# Design review: a minibinder for an ABM domain-containing protein

The target is an ABM domain-containing protein from Pseudomonadota.

Target sequence: MIIREWRGRAARSRTAQYPTHFRTNVVPELRNVPGFLGATLSKREDGEQVEFVVLTRWQSMEAVRAFAGADPGRAVVEPGAVAALNDYDHTVRHYEIIEDIAPE

Starting binder sequence: QSEEEELKGELKRELQEMLEEMQEMYEIMFKLFDKMLEESESEEEEEEIEEMRERFVKMMSRLWRMVRKLERAL

Structure prediction before any mutation:
């Protein structure tokens, strides 16, 4: 299983725009990709900005490429995300899950 | 036969390049919109710039989705 990590930052005056974009545009696309296992959108306040972290889970890198294209390490950031953010990752990291510990 | 597969591969690469060029373009445009907002002298001017920006986002999002859909089909 693979974790795909991507981050972006927004001005505090625009903090609702990226979550709205994510829910409305990104989630439906993710759900249509075979091998998508789930996602979390998290935030952290950092002075005048809010940082967002998107973590998506995938069965394999093949599933990731079905979503992200042939070069999954390069972020192709759609217009709605660029419009909502002051800054964002242009590269994307992928992690292989080697331990997945549930409570008890 | 590989001729069809070669054409599909070439078209896929061209669509990927198009997505990258589109991203560069709307990144530039959003920087321009932000600069126009910073230099704006009235609320009316700010509203007009924000409306242009929103319309631009909508148009580019439709184009992006279409190109993305074609690229993924190949």
């Amino acid at each position: 299983m693979i974790i795909r990590e991507w981050r972006g930052r927004a001005a505090r005056s625009r903090t609702a725009q990226y979550p709205t974009h994510f829910r409305t545009n990104v989630v439906p696309e993710l759900r249509n990709v075979p091998g998508f296992l789930g996602a979390t959108l998290s935030k952290r306040e950092d002075g005048e900005q809010v940082e967002f972290v998107v973590l998506t889970r995938w069965q394999s890198m093949e599933a990731v490429r079905a979503f992200a294209g042939a070069d999954p390490g390069r972020a192709v950031v759609e217009p709605g995300a660029v419009a909502a953010l002051n800054d964002y990752d242009h590269t994307v990291r992928h992690y292989e899950i080697i331990e997945d510990i549930a409570p008890e | 036969q590989s001729e069809e597969e070669e054409l599909k591969g070439e078209l896929k690469r061209e669509l990927q390049e198009m997505l990258e060029e589109m991203q560069e373009m709307y990144e530039i445009m959003f920087k321009l919109f932000d600069k126009m907002l910073e230099e704006s002298e009235s609320e009316e001017e700010e509203e007009e710039i924000e409306e242009m920006r929103e319309r631009f986002v909508k148009m580019m999002s439709r184009l992006w989705r279409m190109v993305r859909k074609l690229e993924r089909a190949l």

Every structure and every effect on binding described here comes from computation, not from experiment.

## Round 1

The predicted effect of the binder edits Q16R + E27K on binding is a large reduction. On the first helix, E27 rests against target Y88 and hydrogen bonds to it, whereas lysine only grazes it. Binder Y26 also loses its contacts with target V77, E78 and V82. Position 16 stays marginal, so E27K is the likelier cause. The starting sequence remains the working design.

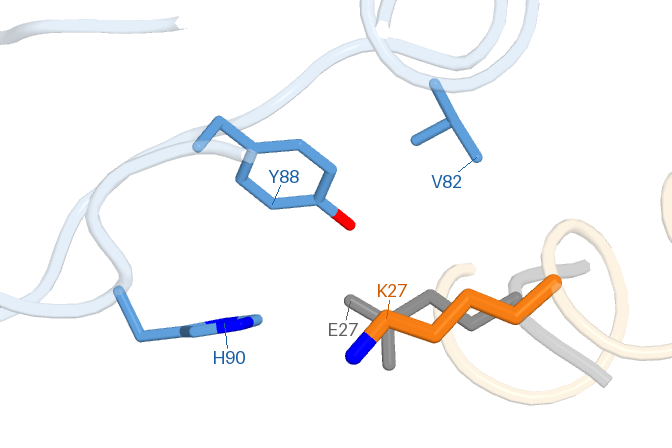
E27K near target V82, Y88 and H90, with the old side chain gray, the new one orange and target residues blue. Each close-up shows one of several predicted models, with close polar atoms joined by dashes; the description keeps to bonds found in a majority of the models.

## Round 2

In the E20D + Y26K + E71Q variant, the modelled bond with the target is far weaker than in the working design. No reliable pose emerges, so explanations rest on the old contacts. Y26 lies against target E78, P79 and V82 and hydrogen bonds to the V77 backbone, a dual role that lysine may fill poorly. Aspartate may also be too short to keep E20's salt bridge to target R74.

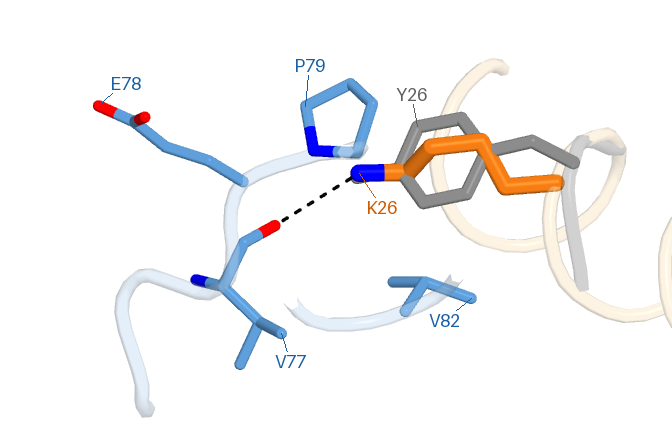
Y26K beside target V77, E78, P79 and V82.

## Round 3

With Q23N + R65Q + E71A, predicted binding comes out weaker. The shorter N23 keeps the hydrogen bond to the backbone of target V77 but stops packing against that residue, and binder Y26 loses the same contacts as in round 1. A new hydrogen bond from Q65 to target E78 apparently cannot compensate. Position 71 has no lasting contact either way.

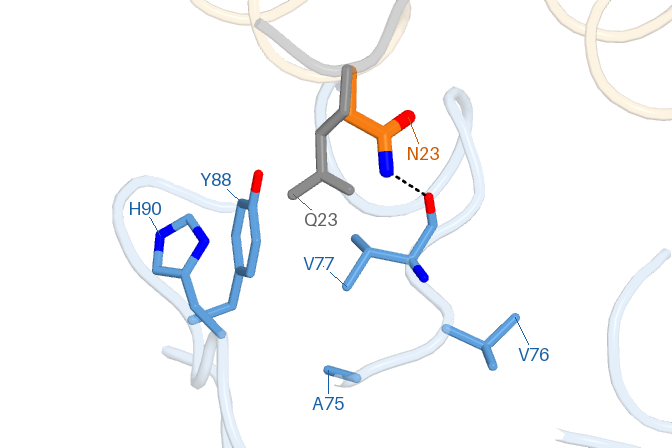
Q23N with target A75, V76, V77, Y88 and H90.

## Round 4

For the Q23W + F30M + W64Y variant, predicted affinity falls sharply, and the binder cannot be placed with confidence. Three contact sites change together: Q23 at target V77, F30 at V82 and A83, and the second helix's W64 at V76, E78 and P79. The smaller ring at 64 may cover less surface, but no single edit can be blamed.

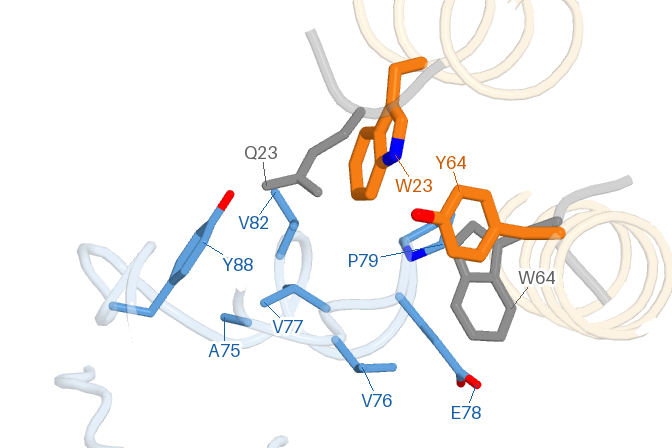
Q23W and W64Y along target A75 to P79, V82 and Y88.

## Round 5

With E20K + F30M + E50K, the binder likely ranks below the working design. K20 still touches target R74, but a salt bridge gives way to two neighboring positive charges, a plausible cost. M30 preserves the packing on target V82 and A83, and position 50 loses only a faint contact with target R14.

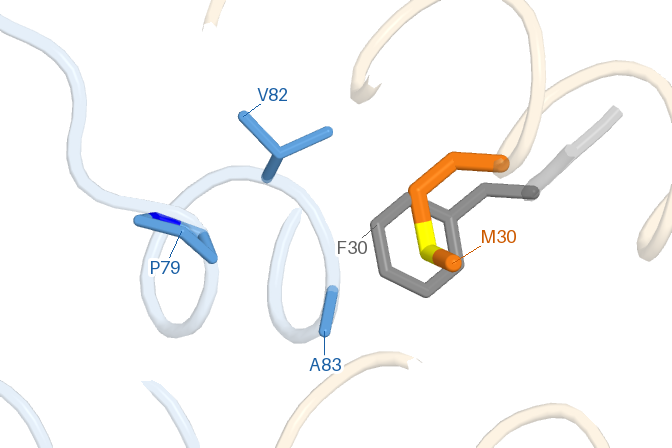
F30M next to target P79, V82 and A83.

## Round 6

Given Y26F + E71Q + R72P, the binder will likely bind the target worse. F26 still sits on target P79 and V82 but, lacking a hydroxyl, loses the hydrogen bond to the V77 backbone. P72 removes a salt bridge to target E29 and may distort the helix end, where binder R68 loses its bond to the target F67 backbone. Either edit could account for the decline.

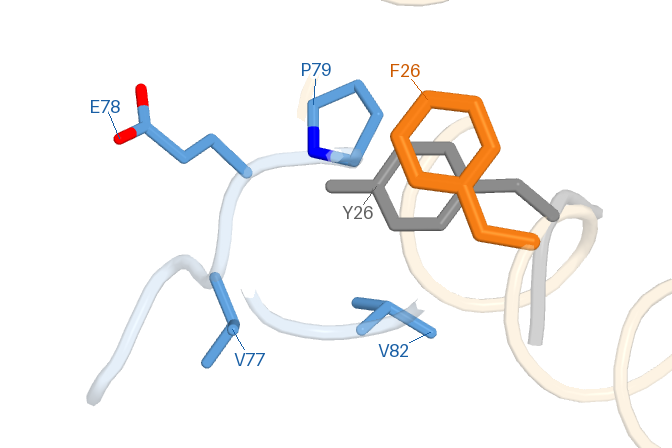
Y26F against target V77, E78, P79 and V82.

## Round 7

The predicted effect of Q16R + Q23E + V57L is a large improvement. E23 trades its contacts with target V77 for a salt bridge to R74. The larger L57 reaches target P79 as well as A83, extending the nonpolar contact. Elsewhere, binder E27 packs against target V82 and binder R65 pairs with target E78. R16 has no steady partner, so the other two edits probably matter more. All three enter the working design.

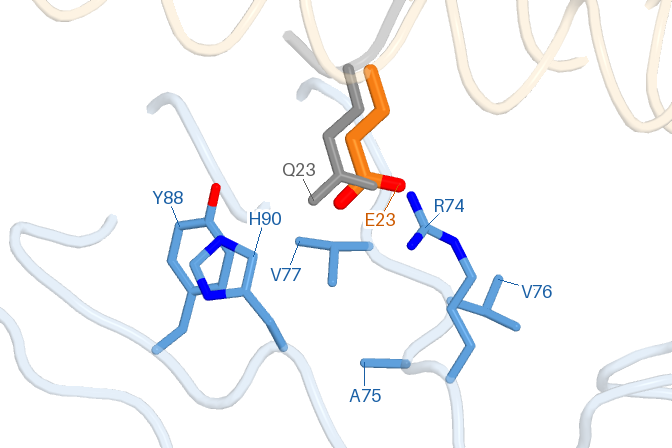
Q23E among target R74 to V77, Y88 and H90.

## Round 8

In the E20Q + R72Q variant, the modelled bond is weaker than in the new working design. Each edit removes a charge and a salt bridge. Q20 merely rests against target R74, while Q72 leaves target E29 and just brushes V33 and A66. At least one of these charge pairs appears to matter.

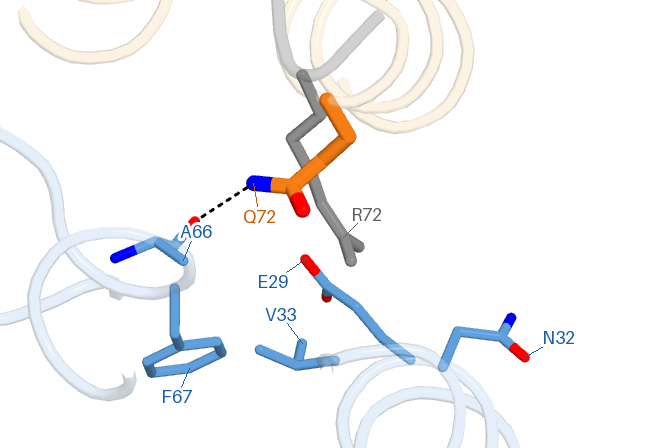
R72Q near target E29, N32, V33, A66 and F67.

## Round 9

With E27K + D34S + R68L, predicted binding comes out much weaker. K27 still packs against target V82 and Y88 but lacks glutamate's hydrogen bonds to Y88 and H90. S34 gives up a salt bridge to target R14, and L68 holds neither target E29 nor the F67 backbone. Binder E23 and R65 lose their salt bridges too, so the penalty probably reflects widespread polar losses.

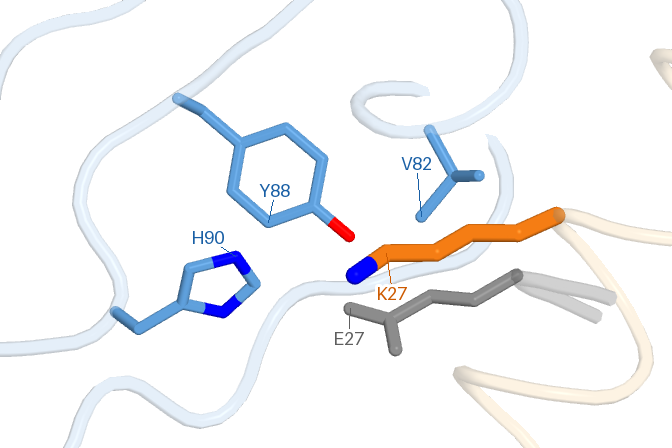
E27K facing target V82, Y88 and H90.

## Round 10

For L57Q + S61L, predicted affinity drops steeply, with no dependable pose. Glutamine puts a polar amide where leucine meets the nonpolar target P79 and A83. S61 lies just off target P79 and G80, where a bulky leucine may not fit. Both explanations are untested inferences.

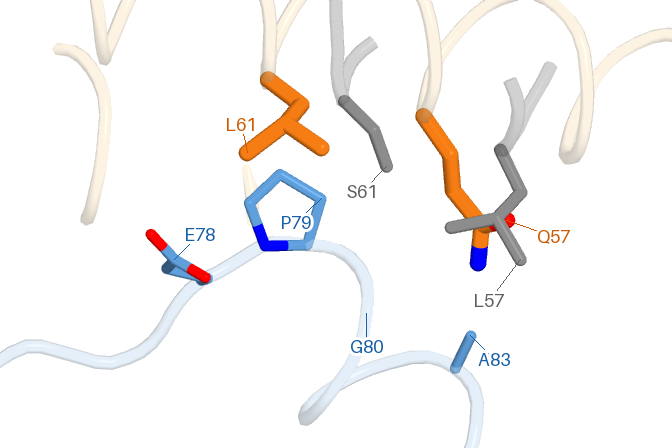
L57Q and S61L beside target E78, P79, G80 and A83.

## Round 11

With R53K + R65Q + R68K, the design likely ranks lower as a binder. K53 loses the packing and backbone hydrogen bond at target A83 while staying near the like-charged R14. K68 keeps the bond to the target F67 backbone but lets go of E29, and Q65 drops the salt bridge to target E78. Charge alone seems not to reproduce arginine's reach and hydrogen bonding.

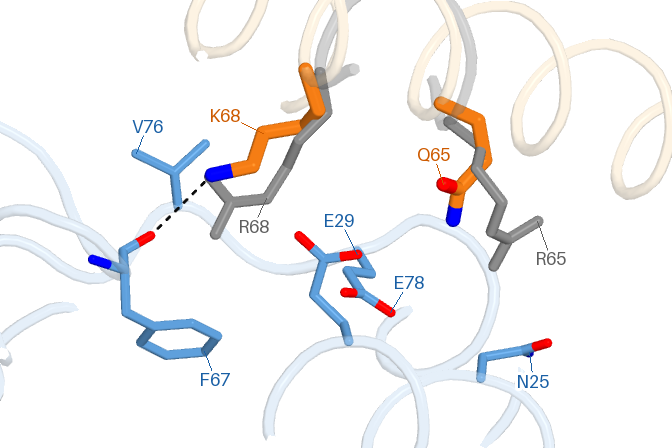
R68K and R65Q with target N25, E29, F67, V76 and E78.

## Round 12

Given E23Y + R65I, the binder will likely bind about as well as the working design, which stays unchanged. The salt bridges to target R74 and E78 made by these two positions disappear, and I65 finds no steady partner. Y23, however, lies against target V77 and hydrogen bonds to Y88 and H90. The ring may offset the losses, or those bridges may contribute little.

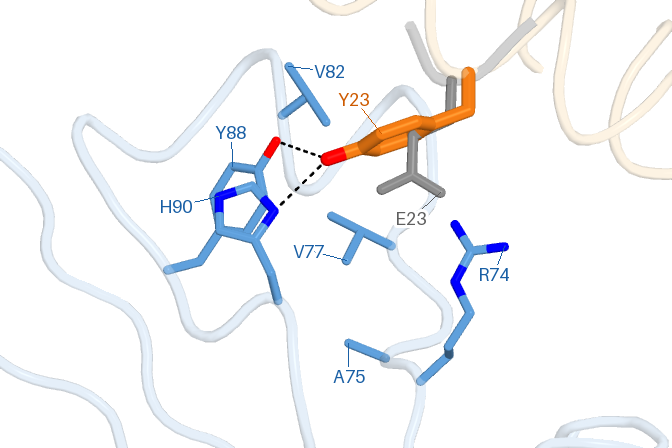
E23Y amid target R74, A75, V77, V82, Y88 and H90.

## Round 13

The computed effect of E20V + F30W is a large reduction in binding. Valine cannot form the salt bridge to target R74. F30 covers target P79, V82 and A83, but W30 keeps only A83, and nearby binder Y26 loses its hold on target V77 and E78. Tryptophan may be too bulky here and displace its neighbor.

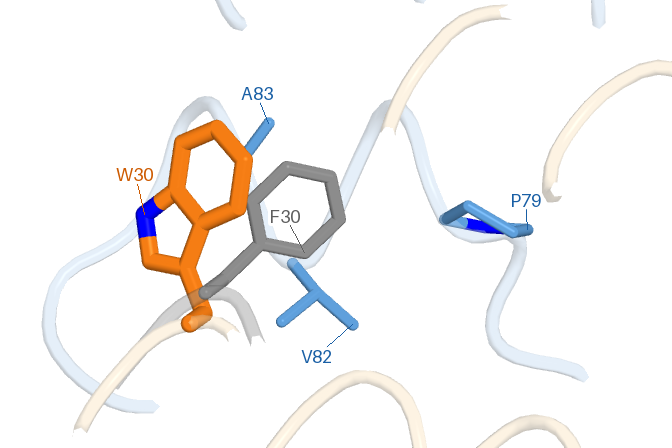
F30W by target P79, V82 and A83.

## Round 14

In the D34K + R68L variant, the bond with the target is predicted to be weaker. K34 brings a positive charge toward target R14, and the salt bridge vanishes. L68 touches target E29 but can neither pair with its charge nor hydrogen bond to the F67 backbone. Binder R16 picks up that backbone bond, evidently without making up the difference.

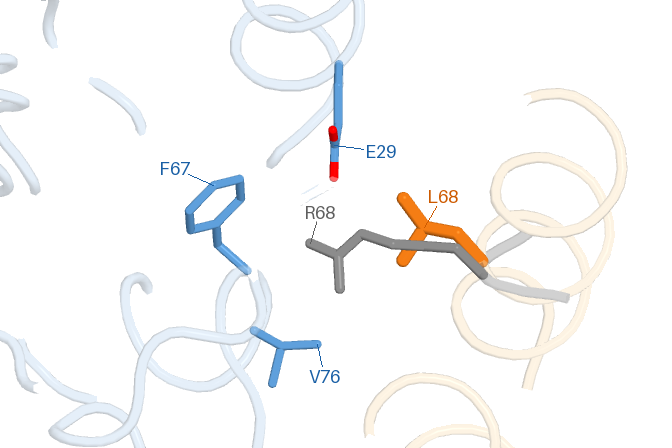
R68L with target E29, F67 and V76.

## Round 15

With E27Q + S61T, modelled binding comes out weaker. Q27 retains the packing and the hydrogen bond to target Y88 but loses the bond to H90, suggesting that a carboxylate serves this pair better than an amide. T61 stays marginal at target P79 and G80, while binder R65 shifts from target E78 to N25.

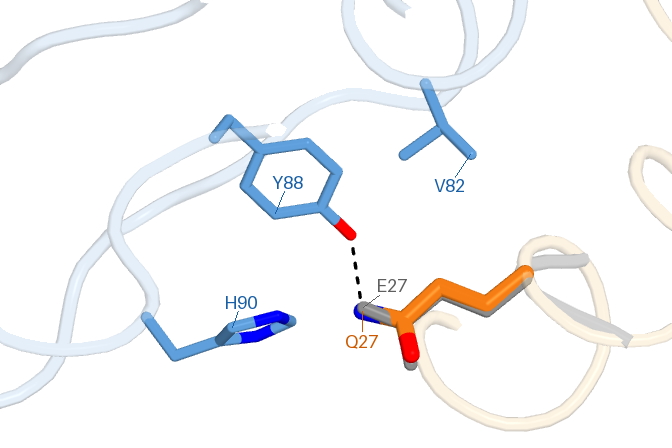
E27Q alongside target V82, Y88 and H90.

## Round 16

For E20N + R53E + R68L, predicted affinity falls. Neither N20 nor binder E23 forms a salt bridge with target R74, and L68 hardly reaches target E29. E53 removes the like-charge pairing with target R14 but forms no bridge to it and abandons A83. Any relief from repulsion seems outweighed by the lost contacts.

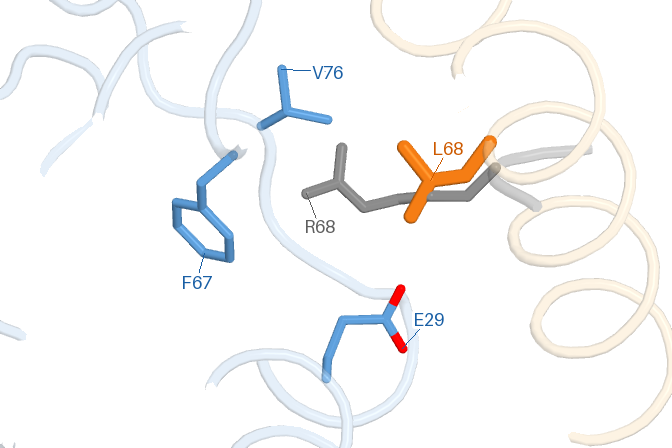
R68L near target E29, F67 and V76.

## Round 17

With E23W + R65Y, the binder likely ranks above the working design, and both edits are kept. W23 replaces a salt bridge with broad packing across target R74, A75, V77, Y88 and H90. Y65 gives up the bridge to target E78 and only skims H21, N25, E29 and E78. Tryptophan is therefore the likelier source of the gain, which suggests that the loss in round 4 involves its companion edits or the different background.

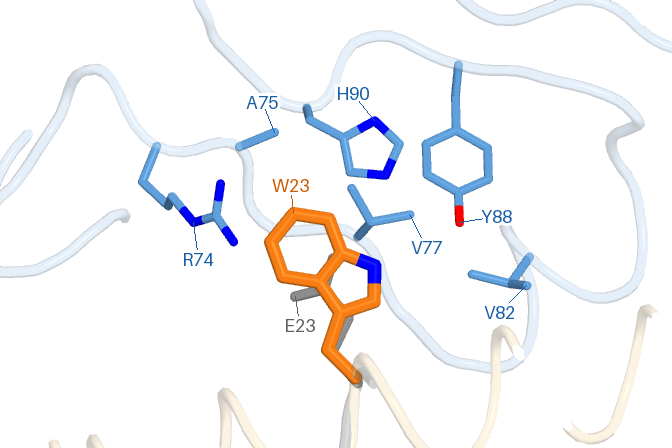
E23W against target R74, A75, V77, V82, Y88 and H90.

## The final design

The round 17 variant is the best overall. It differs from the start by Q16R + Q23W + V57L + R65Y, has a confidently modelled interface and is predicted to bind far better.

Final binder sequence: QSEEEELKGELKRELREMLEEMWEMYEIMFKLFDKMLEESESEEEEEEIEEMRERFLKMMSRLWYMVRKLERAL

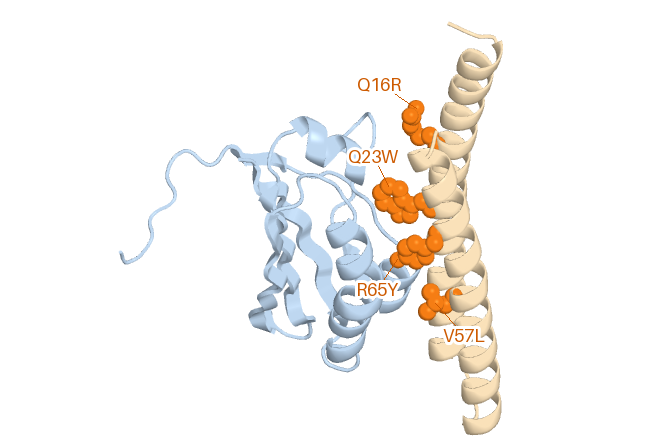
The final complex, with the target pale blue, the binder pale orange and side chains that differ from the start as orange spheres.

## What this target wants

The predictions favor aromatic and nonpolar cover over target V76 to A83. On the binder's first helix, that means a broad ring at 23, tyrosine with its backbone hydrogen bond at 26, and phenylalanine at 30. On the second, L57, M60 and W64 gather around target P79.

Around this core, they favor matched polar partners: binder E20 for target R74, E27 for Y88 and H90, D34 for R14, R53 for the A83 backbone, and R68 and R72 for E29. Position 65 appears able to do without its salt bridge.

They disfavor removing or reversing those other charges, lysine at 26, tryptophan at 30, proline at 72, and a polar residue at 57 combined with bulk at 61. Every round changes several residues at once, so each preference is an inference from combined edits.